Fitting an antibody to the helices of a DUF982 protein

How does an antibody hold a surface where greasy and charged side chains lie side by side? This site, on a DUF982 domain-containing protein from Rhizobiaceae, mixes leucines and aromatic rings with acids and bases, mostly on helices. A binder has to cover the nonpolar patches without cutting their charged neighbors off from water or a partner.

The target sequence is: MRRGHWERPITYEEDNRGGYRTIWSAEEAAHALLLMWPVDDGDEYWEAQRVCLAVMEGERSAEDARIAFLKAAAEAGVFVRGQ

The starting antibody Fv is: VH: QVQLVQSGAEVKKPGSSVKVSCKASGGSSKKHFIGWVRQAPGQGLEWVGSVLPELDILNYARKFQGRVTITADKSSNIAYMELTSLRFEDTAVYYCARAKPFMSLSDFLILPSAMDVWGQGTTVTVSS VL: QSALTQPPSASGSPGQSVTISCTGTYNDDESFESLSWYQQHAGKVPKLMIFEVSKRPSGVPDRFSGSKSGNTASLTVSGLQAEDEADYYCSSVDISEEALVFGGGTKLTVL

Predicted starting complex, target first:
């Protein structure tokens, strides 16, 4: 069972290459933010990273991380489908 | 270009402590670890530990656990490595280096990996 | 104790190709994907030559290449030049130890 799993996934556009990635969890969100994000700073960016880590520690809900990721995506201008 | 500048050489007695600094400048490194690697005379490279300051992620090599403390001051972009209870075997050049993050999804671990920028090194000599 | 094993030495003549091996013993399938290679000339700081098995940082000549097969990574230096004489270290994460590890190093001699 994957920790931090969301019942409703997020599908977002990767960069300007036209590809989409679908993520189902706080773990996948943390991976995207740390390794594949178009920016490397921002208040919502770092808040989303911290929330994802807190979910993995059992201190925050998976839904908290989902919301935080959406805010980081908006901050970075990353398109999210079906929001 | 990111540059790492370390504090100067130290001569220490056995049983004492040393604290080496590493200042990062010339760009953003917020998504990176600052790692510490040492090299005893004529020997290979040995990882000591690392810190990712923005996320408060610390990793220490098991060999140094209990004797090393790695800290960082985000406002000044300076990282520190303090090694206590020094022995003659701790005589080495101590490097700081900027390391790319690695993330294991199956274990959800964030660890330092490839070190793409290195400080000039700080020679620590433990001598009586 | 190191999970990475390198031969202590390697040699070749100018213009030849030399391959340096690095063998790991990881039980997971993620640690070895972080495999990196460093070059260190005598008295100098290490320099990253290869990361993520086969990727080359900007400024590293393409005659340096990395690959892997199973649990063995290889650094290949083609068109060997005198300036390639140095110590070479492999490195990777070790997930089970939550650590970064270095191999013991290989002294490359250009004959």
């Amino acid at each position: 069972m994957r920790r931090g799993h969301w019942e409703r996934p997020i599908t977002y556009e990767e960069d300007n290459r036209g590809g989409y990635r679908t993520i189902w969890s706080a773990e996948e969100a943390a991976h995207a933010l740390l390794l594949m994000w178009p920016v490397d700073d921002g208040d919502e960016y770092w808040e989303a990273q911290r929330v994802c880590l807190a979910v993995m520690e059992g201190e925050r809900s998976a839904e908290d991380a989902r919301i935080a990721f959406l805010k980081a995506a908006a901050e970075a201008g990353v398109f999210v489908r079906g929001q | 270009q990111v540059q790492l500048v370390q504090s100067g050489a130290e001569v220490k007695k056995p049983g004492s402590s040393v604290k080496v600094s590493c200042k990062a400048s010339g760009g953003s490194s917020k998504k990176h670890f600052i790692g510490w690697v040492r090299q005893a005379p004529g020997q290979g490279l040995e990882w000591v530990g690392s810190v990712l300051p923005e996320l408060d992620i610390l990793n220490y090599a098991r060999k140094f656990q209990g004797r090393v403390t790695i800290t960082a001051d985000k406002s000044s972009n300076i990282a520190y490595m303090e090694l206590t209870s020094l022995r003659f075997e701790d005589t080495a050049v101590y490097y700081c280096a900027r390391a790319k993050p690695f993330m294991s999804l199956s274990d959800f671990l964030i660890l330092p990996s490839a070190m793409d920028v290195w400080g000039q090194g700080t020679t620590v000599t433990v001598s009586s | 104790q190191s999970a990475l094993t390198q031969p202590p030495s390697a040699s070749g003549s100018p213009g030849q190709s030399v391959t340096i091996s690095c063998t790991g013993t990881y039980n997971d399938d993620e640690s070895f994907e972080s495999l990196s290679w460093y070059q260190q000339h005598a008295g100098k700081v290490p320099k990253l030559m290869i990361f993520e098995v086969s990727k080359r940082p900007s400024g590293v000549p393409d005659r340096f290449s990395g690959s892997k097969s199973g649990n063995t990574a290889s650094l290949t230096v083609s068109g060997l030049q005198a300036e390639d004489e140095a110590d070479y270290y492999c490195s990777s994460v070790d997930i089970s130890e939550e650590a970064l590890v270095f191999g013991g190093g290989t002294k490359l001699t250009v004959l």

All structures and effects on binding here come from computation, and none from experiment. Numbering runs sequentially along each chain. Binder residues are marked VH, since no replacement falls in VL, and unmarked residues belong to the target.

In the starting model, CDR-H1 sets VH K30 and VH K31 beside the acidic loop residues D41 and D40. CDR-H2 rests against W46 and L53, while CDR-H3 spreads nonpolar side chains from E27 to L35 and across to L53 and M56. Each variant is built on, and compared with, the best design so far.

With I to L at position 110 of VH, in CDR-H3, the binder is predicted to grip the target worse. Both isomers touch L34, but VH F108 loses A30 and L53, while VH K31 gains a hydrogen bond to Y45. Moving a side-chain branch may be enough to unsettle the loop.

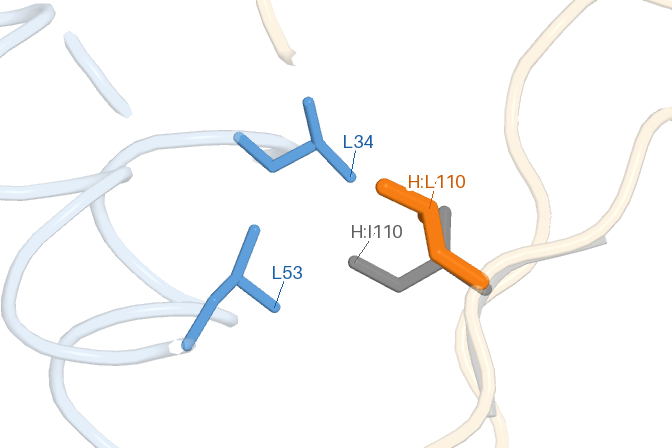
I to L at VH position 110 near L34 and L53, with the old side chain gray, the new one orange and target residues blue. In every panel, a dashed line is a polar contact in that particular model; the text counts only contacts that most of the models share.

Should VH carry S to N at position 28, K to R at position 31 and F to H at position 108, predicted affinity holds about steady. VH N28 makes a hydrogen bond to D40, and VH R31 bonds more extensively to the backbone around L34. VH H108 bonds to E27 but gives up the phenylalanine's contacts with A30, L53 and M56. Polar gains may offset lost packing, and the starting design stays.

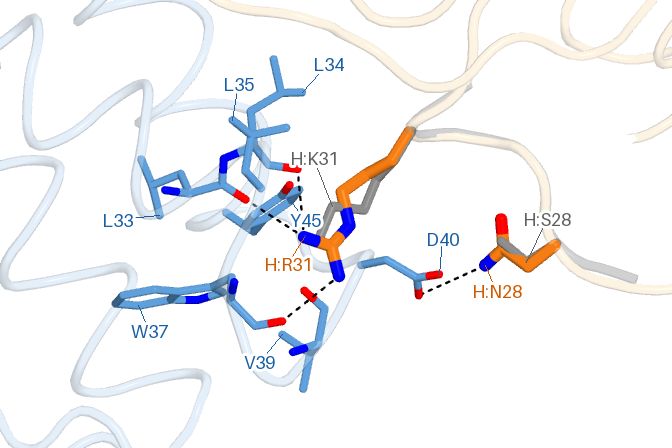
K to R at VH position 31 and S to N at position 28, near L34, V39, D40 and Y45.

With P to M at position 101 of VH, binding is expected to be reduced. Proline touches both L34 and L35, whereas methionine keeps only L34. Other contacts shift too, with VH M103 leaving A30 and VH L105 leaving E27. Proline's rigid ring probably helps shape CDR-H3.

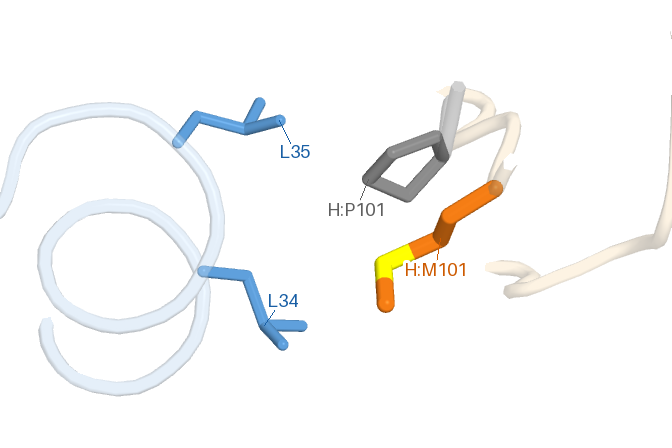
P to M at VH position 101, beside L34 and L35.

Combining L to F at position 55, P to R at position 101 and F to W at position 108 of VH gives a far weaker predicted grip. The model finds no reliable way to dock this variant. Larger side chains may crowd the spots against W46, L34 and L53, but none can be singled out.

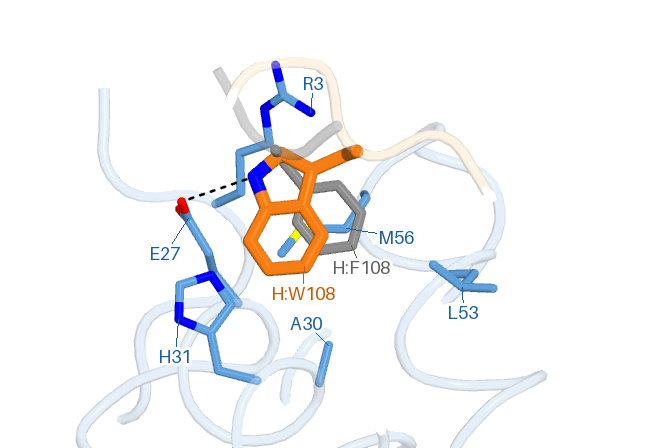
F to W at VH position 108, near E27, A30, L53 and M56.

If VH takes E to W at position 54, L to Y at position 55 and P to F at position 101, predicted affinity falls steeply. The original residues lie against W46, L53, L34 and L35. Rings might seem suited to such partners, but they need room, and the variant's placement becomes uncertain.

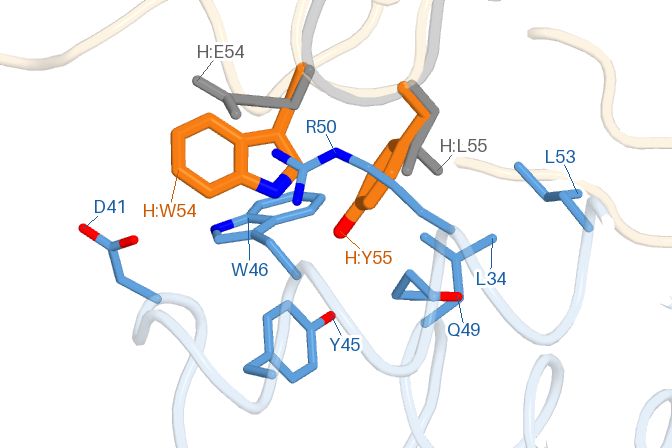
L to Y at VH position 55 and E to W at position 54, near W46, R50 and L53, with the variant laid onto the earlier design's pose.

With E to L at position 54 of VH applied alone, modelled binding is greatly reduced. No dependable complex emerges. The glutamate lies against W46, which looks like a job for leucine, but R50 is also nearby and may favor a negative charge.

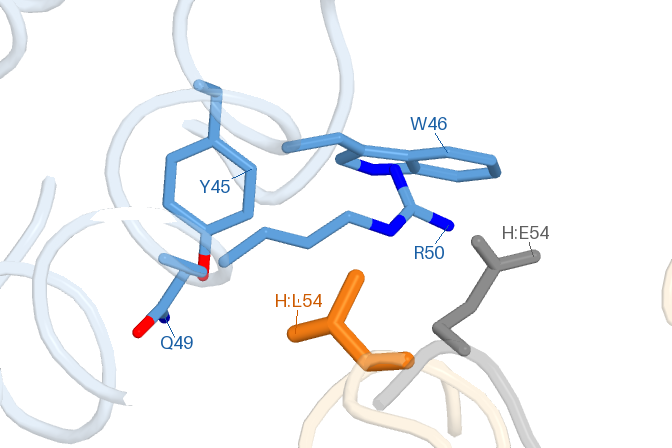
E to L at VH position 54, near W46 and R50.

With K to R at position 30 of VH, the binder is predicted to hold on far less well. Lysine forms a salt bridge with D41 and leans on W46. Arginine keeps the charge, yet its binding geometry is unresolved. Its broad, flat tip may fit poorly here.

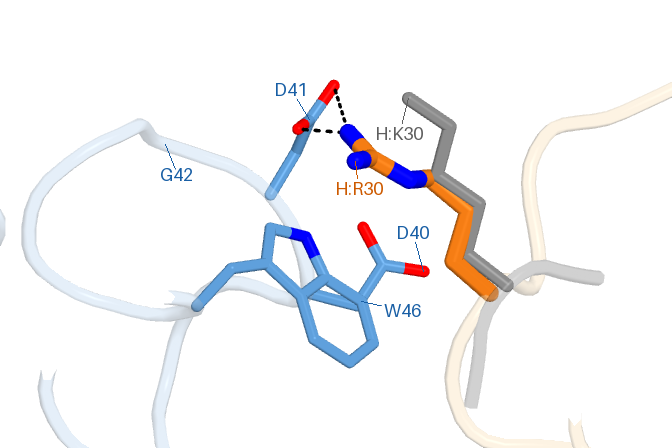
K to R at VH position 30, near D41 and W46.

Should VH carry E to L at position 54, L to D at position 55 and F to N at position 108, expected affinity drops sharply. Polar groups replace side chains that covered W46, L53 and M56, and no convincing arrangement remains. The leucine at VH position 54 is very costly alone, so this says little about the other two.

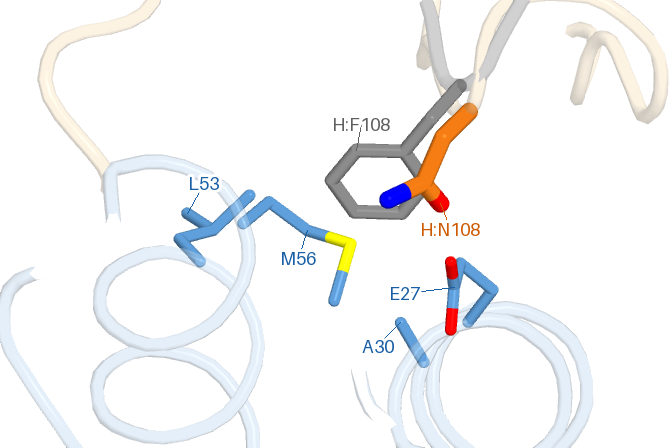
F to N at VH position 108, near E27, A30, L53 and M56, with the variant laid onto the earlier design's pose.

With P to S at position 101, M to Q at position 103 and L to I at position 105 of VH, computed binding is much reduced. These positions originally cover E27, A30, H31, L34 and L35. The new docking is too uncertain to interpret, though a looser, more polar loop plausibly suits that helix less well.

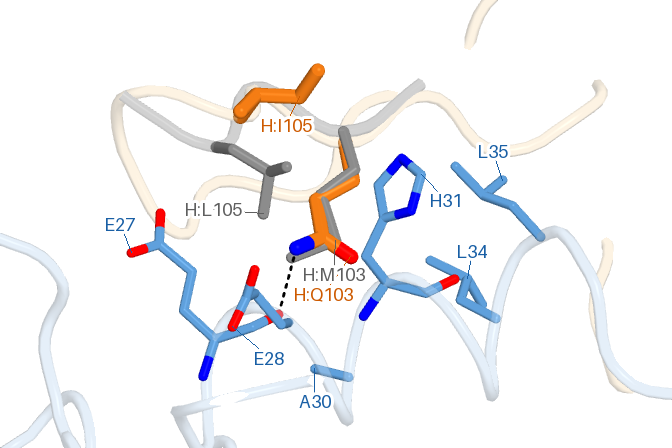
M to Q at VH position 103 and L to I at position 105, near E27, A30, H31 and L34.

With L to M at position 105 of VH, the binder grips the target better in the prediction. Methionine keeps the leucine's contacts with E27 and H31 and also reaches E28. Its flexible, unbranched chain can probably lie along the carbon stems of the glutamates. This becomes the best design so far.

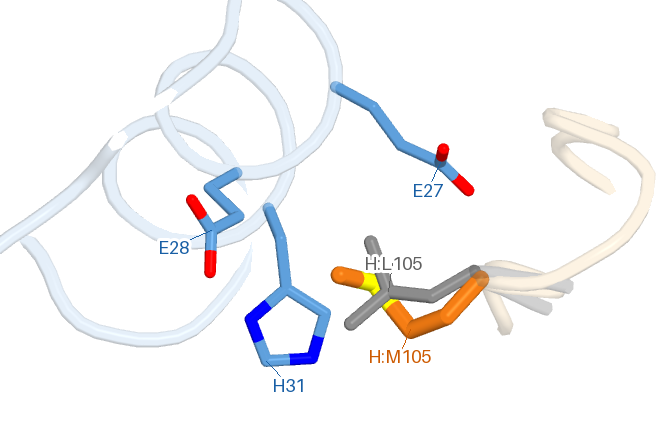
L to M at VH position 105, beside E27, E28 and H31.

Should that design carry M to I at position 105 of VH, its predicted affinity falls. Isoleucine loses E28 and only grazes E27 and H31, probably because it is shorter and branches close to the backbone.

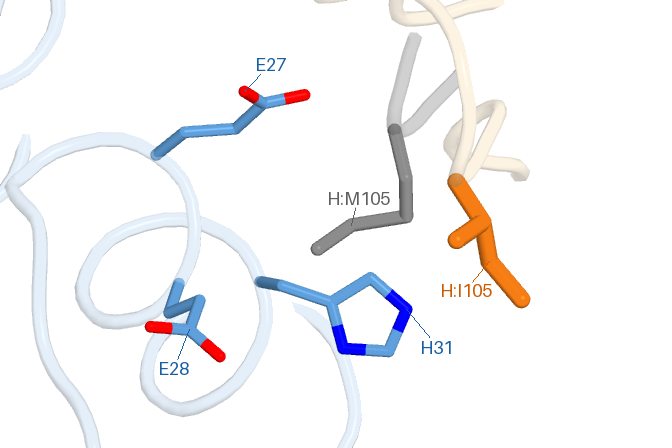
M to I at VH position 105, beside E27, E28 and H31.

With M to Y at position 105 of VH instead, binding is expected to weaken. Tyrosine keeps H31 but loses both glutamates. A stiff ring apparently cannot follow this surface, so methionine stays.

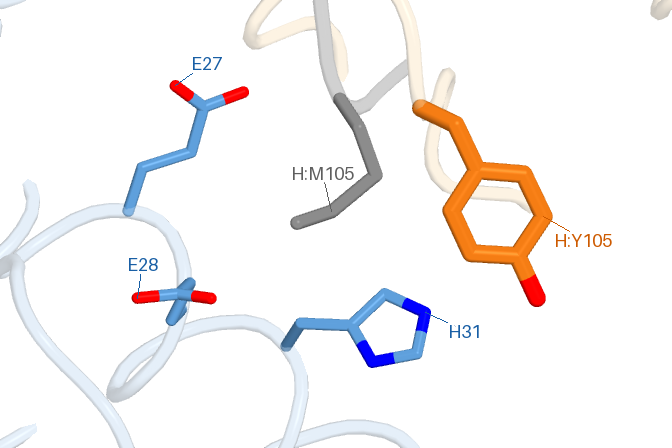
M to Y at VH position 105, beside E27, E28 and H31.

With E to R at position 54, I to Y at position 57 and I to T at position 110 of VH, the modelled grip is far worse. The old residues meet W46, brush L53 and touch L34, respectively, while the variant has no trustworthy placement. Arginine near R50 could be repelled, although the replacements cannot be separated.

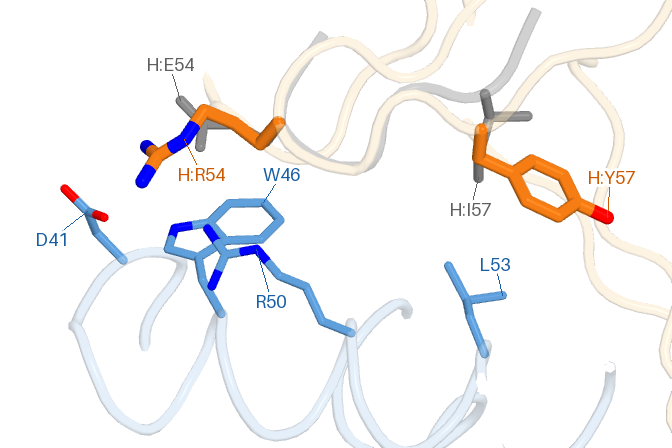
E to R at VH position 54 and I to Y at position 57, near W46, R50 and L53.

If VH carries K to N at position 30, L to F at position 52 and F to Y at position 108, predicted affinity rises. VH F52 reaches L34 and W46, where leucine made no lasting contact. VH N30 gives up the D41 salt bridge, and VH Y108 keeps E27 but leaves A30, L53 and M56. Nearby, VH S29 gains a hydrogen bond to D40, and VH K31 leaves Y45 and engages L34. The new packing may outweigh the losses, but the credit is shared, and all three replacements carry forward.

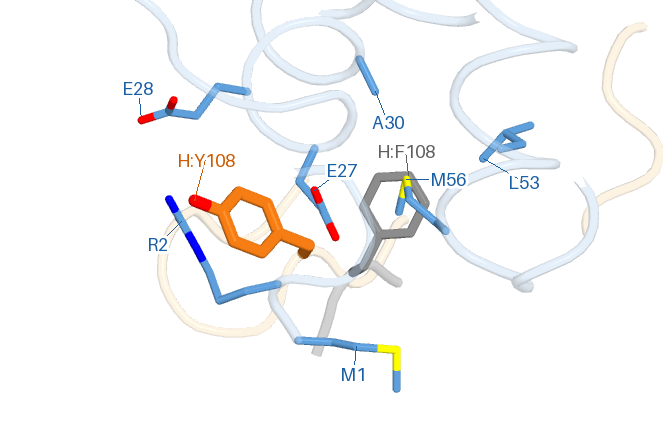
F to Y at VH position 108, near R2, E27, L53 and M56.

With S to T at position 28, N to K at position 30 and D to N at position 107 of VH, binding is predicted to be enhanced. The returning lysine restores the D41 salt bridge and firmer contact with W46. The other two positions make no steady target contact before or after, so lysine is the likeliest contributor, though it is not tested alone. All three are kept.

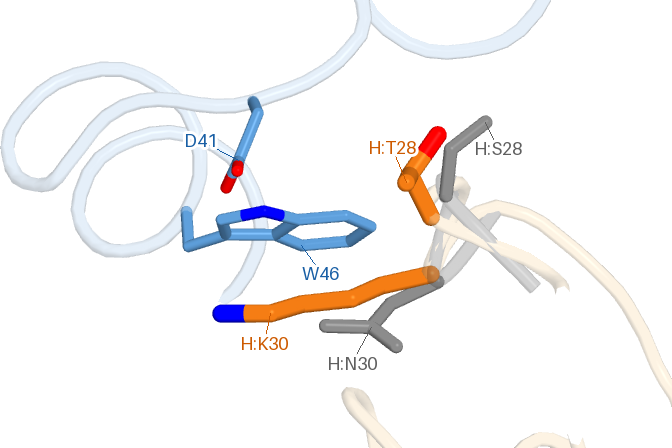
N to K at VH position 30 and S to T at position 28, with D41 and W46.

This last variant is the best overall, with a confidently modelled interface and far stronger predicted binding than the start. It differs in VH T28, F52, M105, N107 and Y108.

Its sequence is: VH: QVQLVQSGAEVKKPGSSVKVSCKASGGTSKKHFIGWVRQAPGQGLEWVGSVFPELDILNYARKFQGRVTITADKSSNIAYMELTSLRFEDTAVYYCARAKPFMSMSNYLILPSAMDVWGQGTTVTVSS VL: QSALTQPPSASGSPGQSVTISCTGTYNDDESFESLSWYQQHAGKVPKLMIFEVSKRPSGVPDRFSGSKSGNTASLTVSGLQAEDEADYYCSSVDISEEALVFGGGTKLTVL

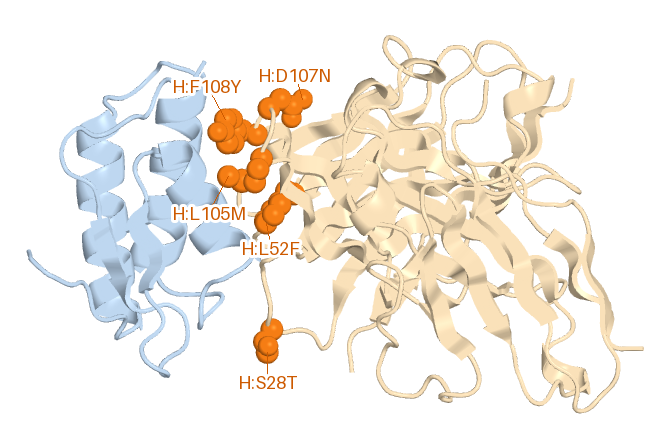
The final complex, with the target pale blue, the binder pale orange and side chains that differ from the start as orange spheres.

The predictions favor nonpolar cover for L34, W46 and L53, from VH F52, L55, I57, P101 and I110. Along the helix bearing E28, A30 and H31, they favor flexible methionines at VH positions 103 and 105. Polar partners complete the final interface: VH S29 and K31 meet D40, VH K30 pairs with D41, VH E54 pairs with R50, and VH Y108 hydrogen bonds to R2.

They argue against arginine at VH position 30, leucine at 54 or 110, methionine at 101, and isoleucine or tyrosine at 105, as well as enlarging several contact residues at once. On this modelled surface, matching charge or greasiness is not enough, and a side chain also needs the shape to fit.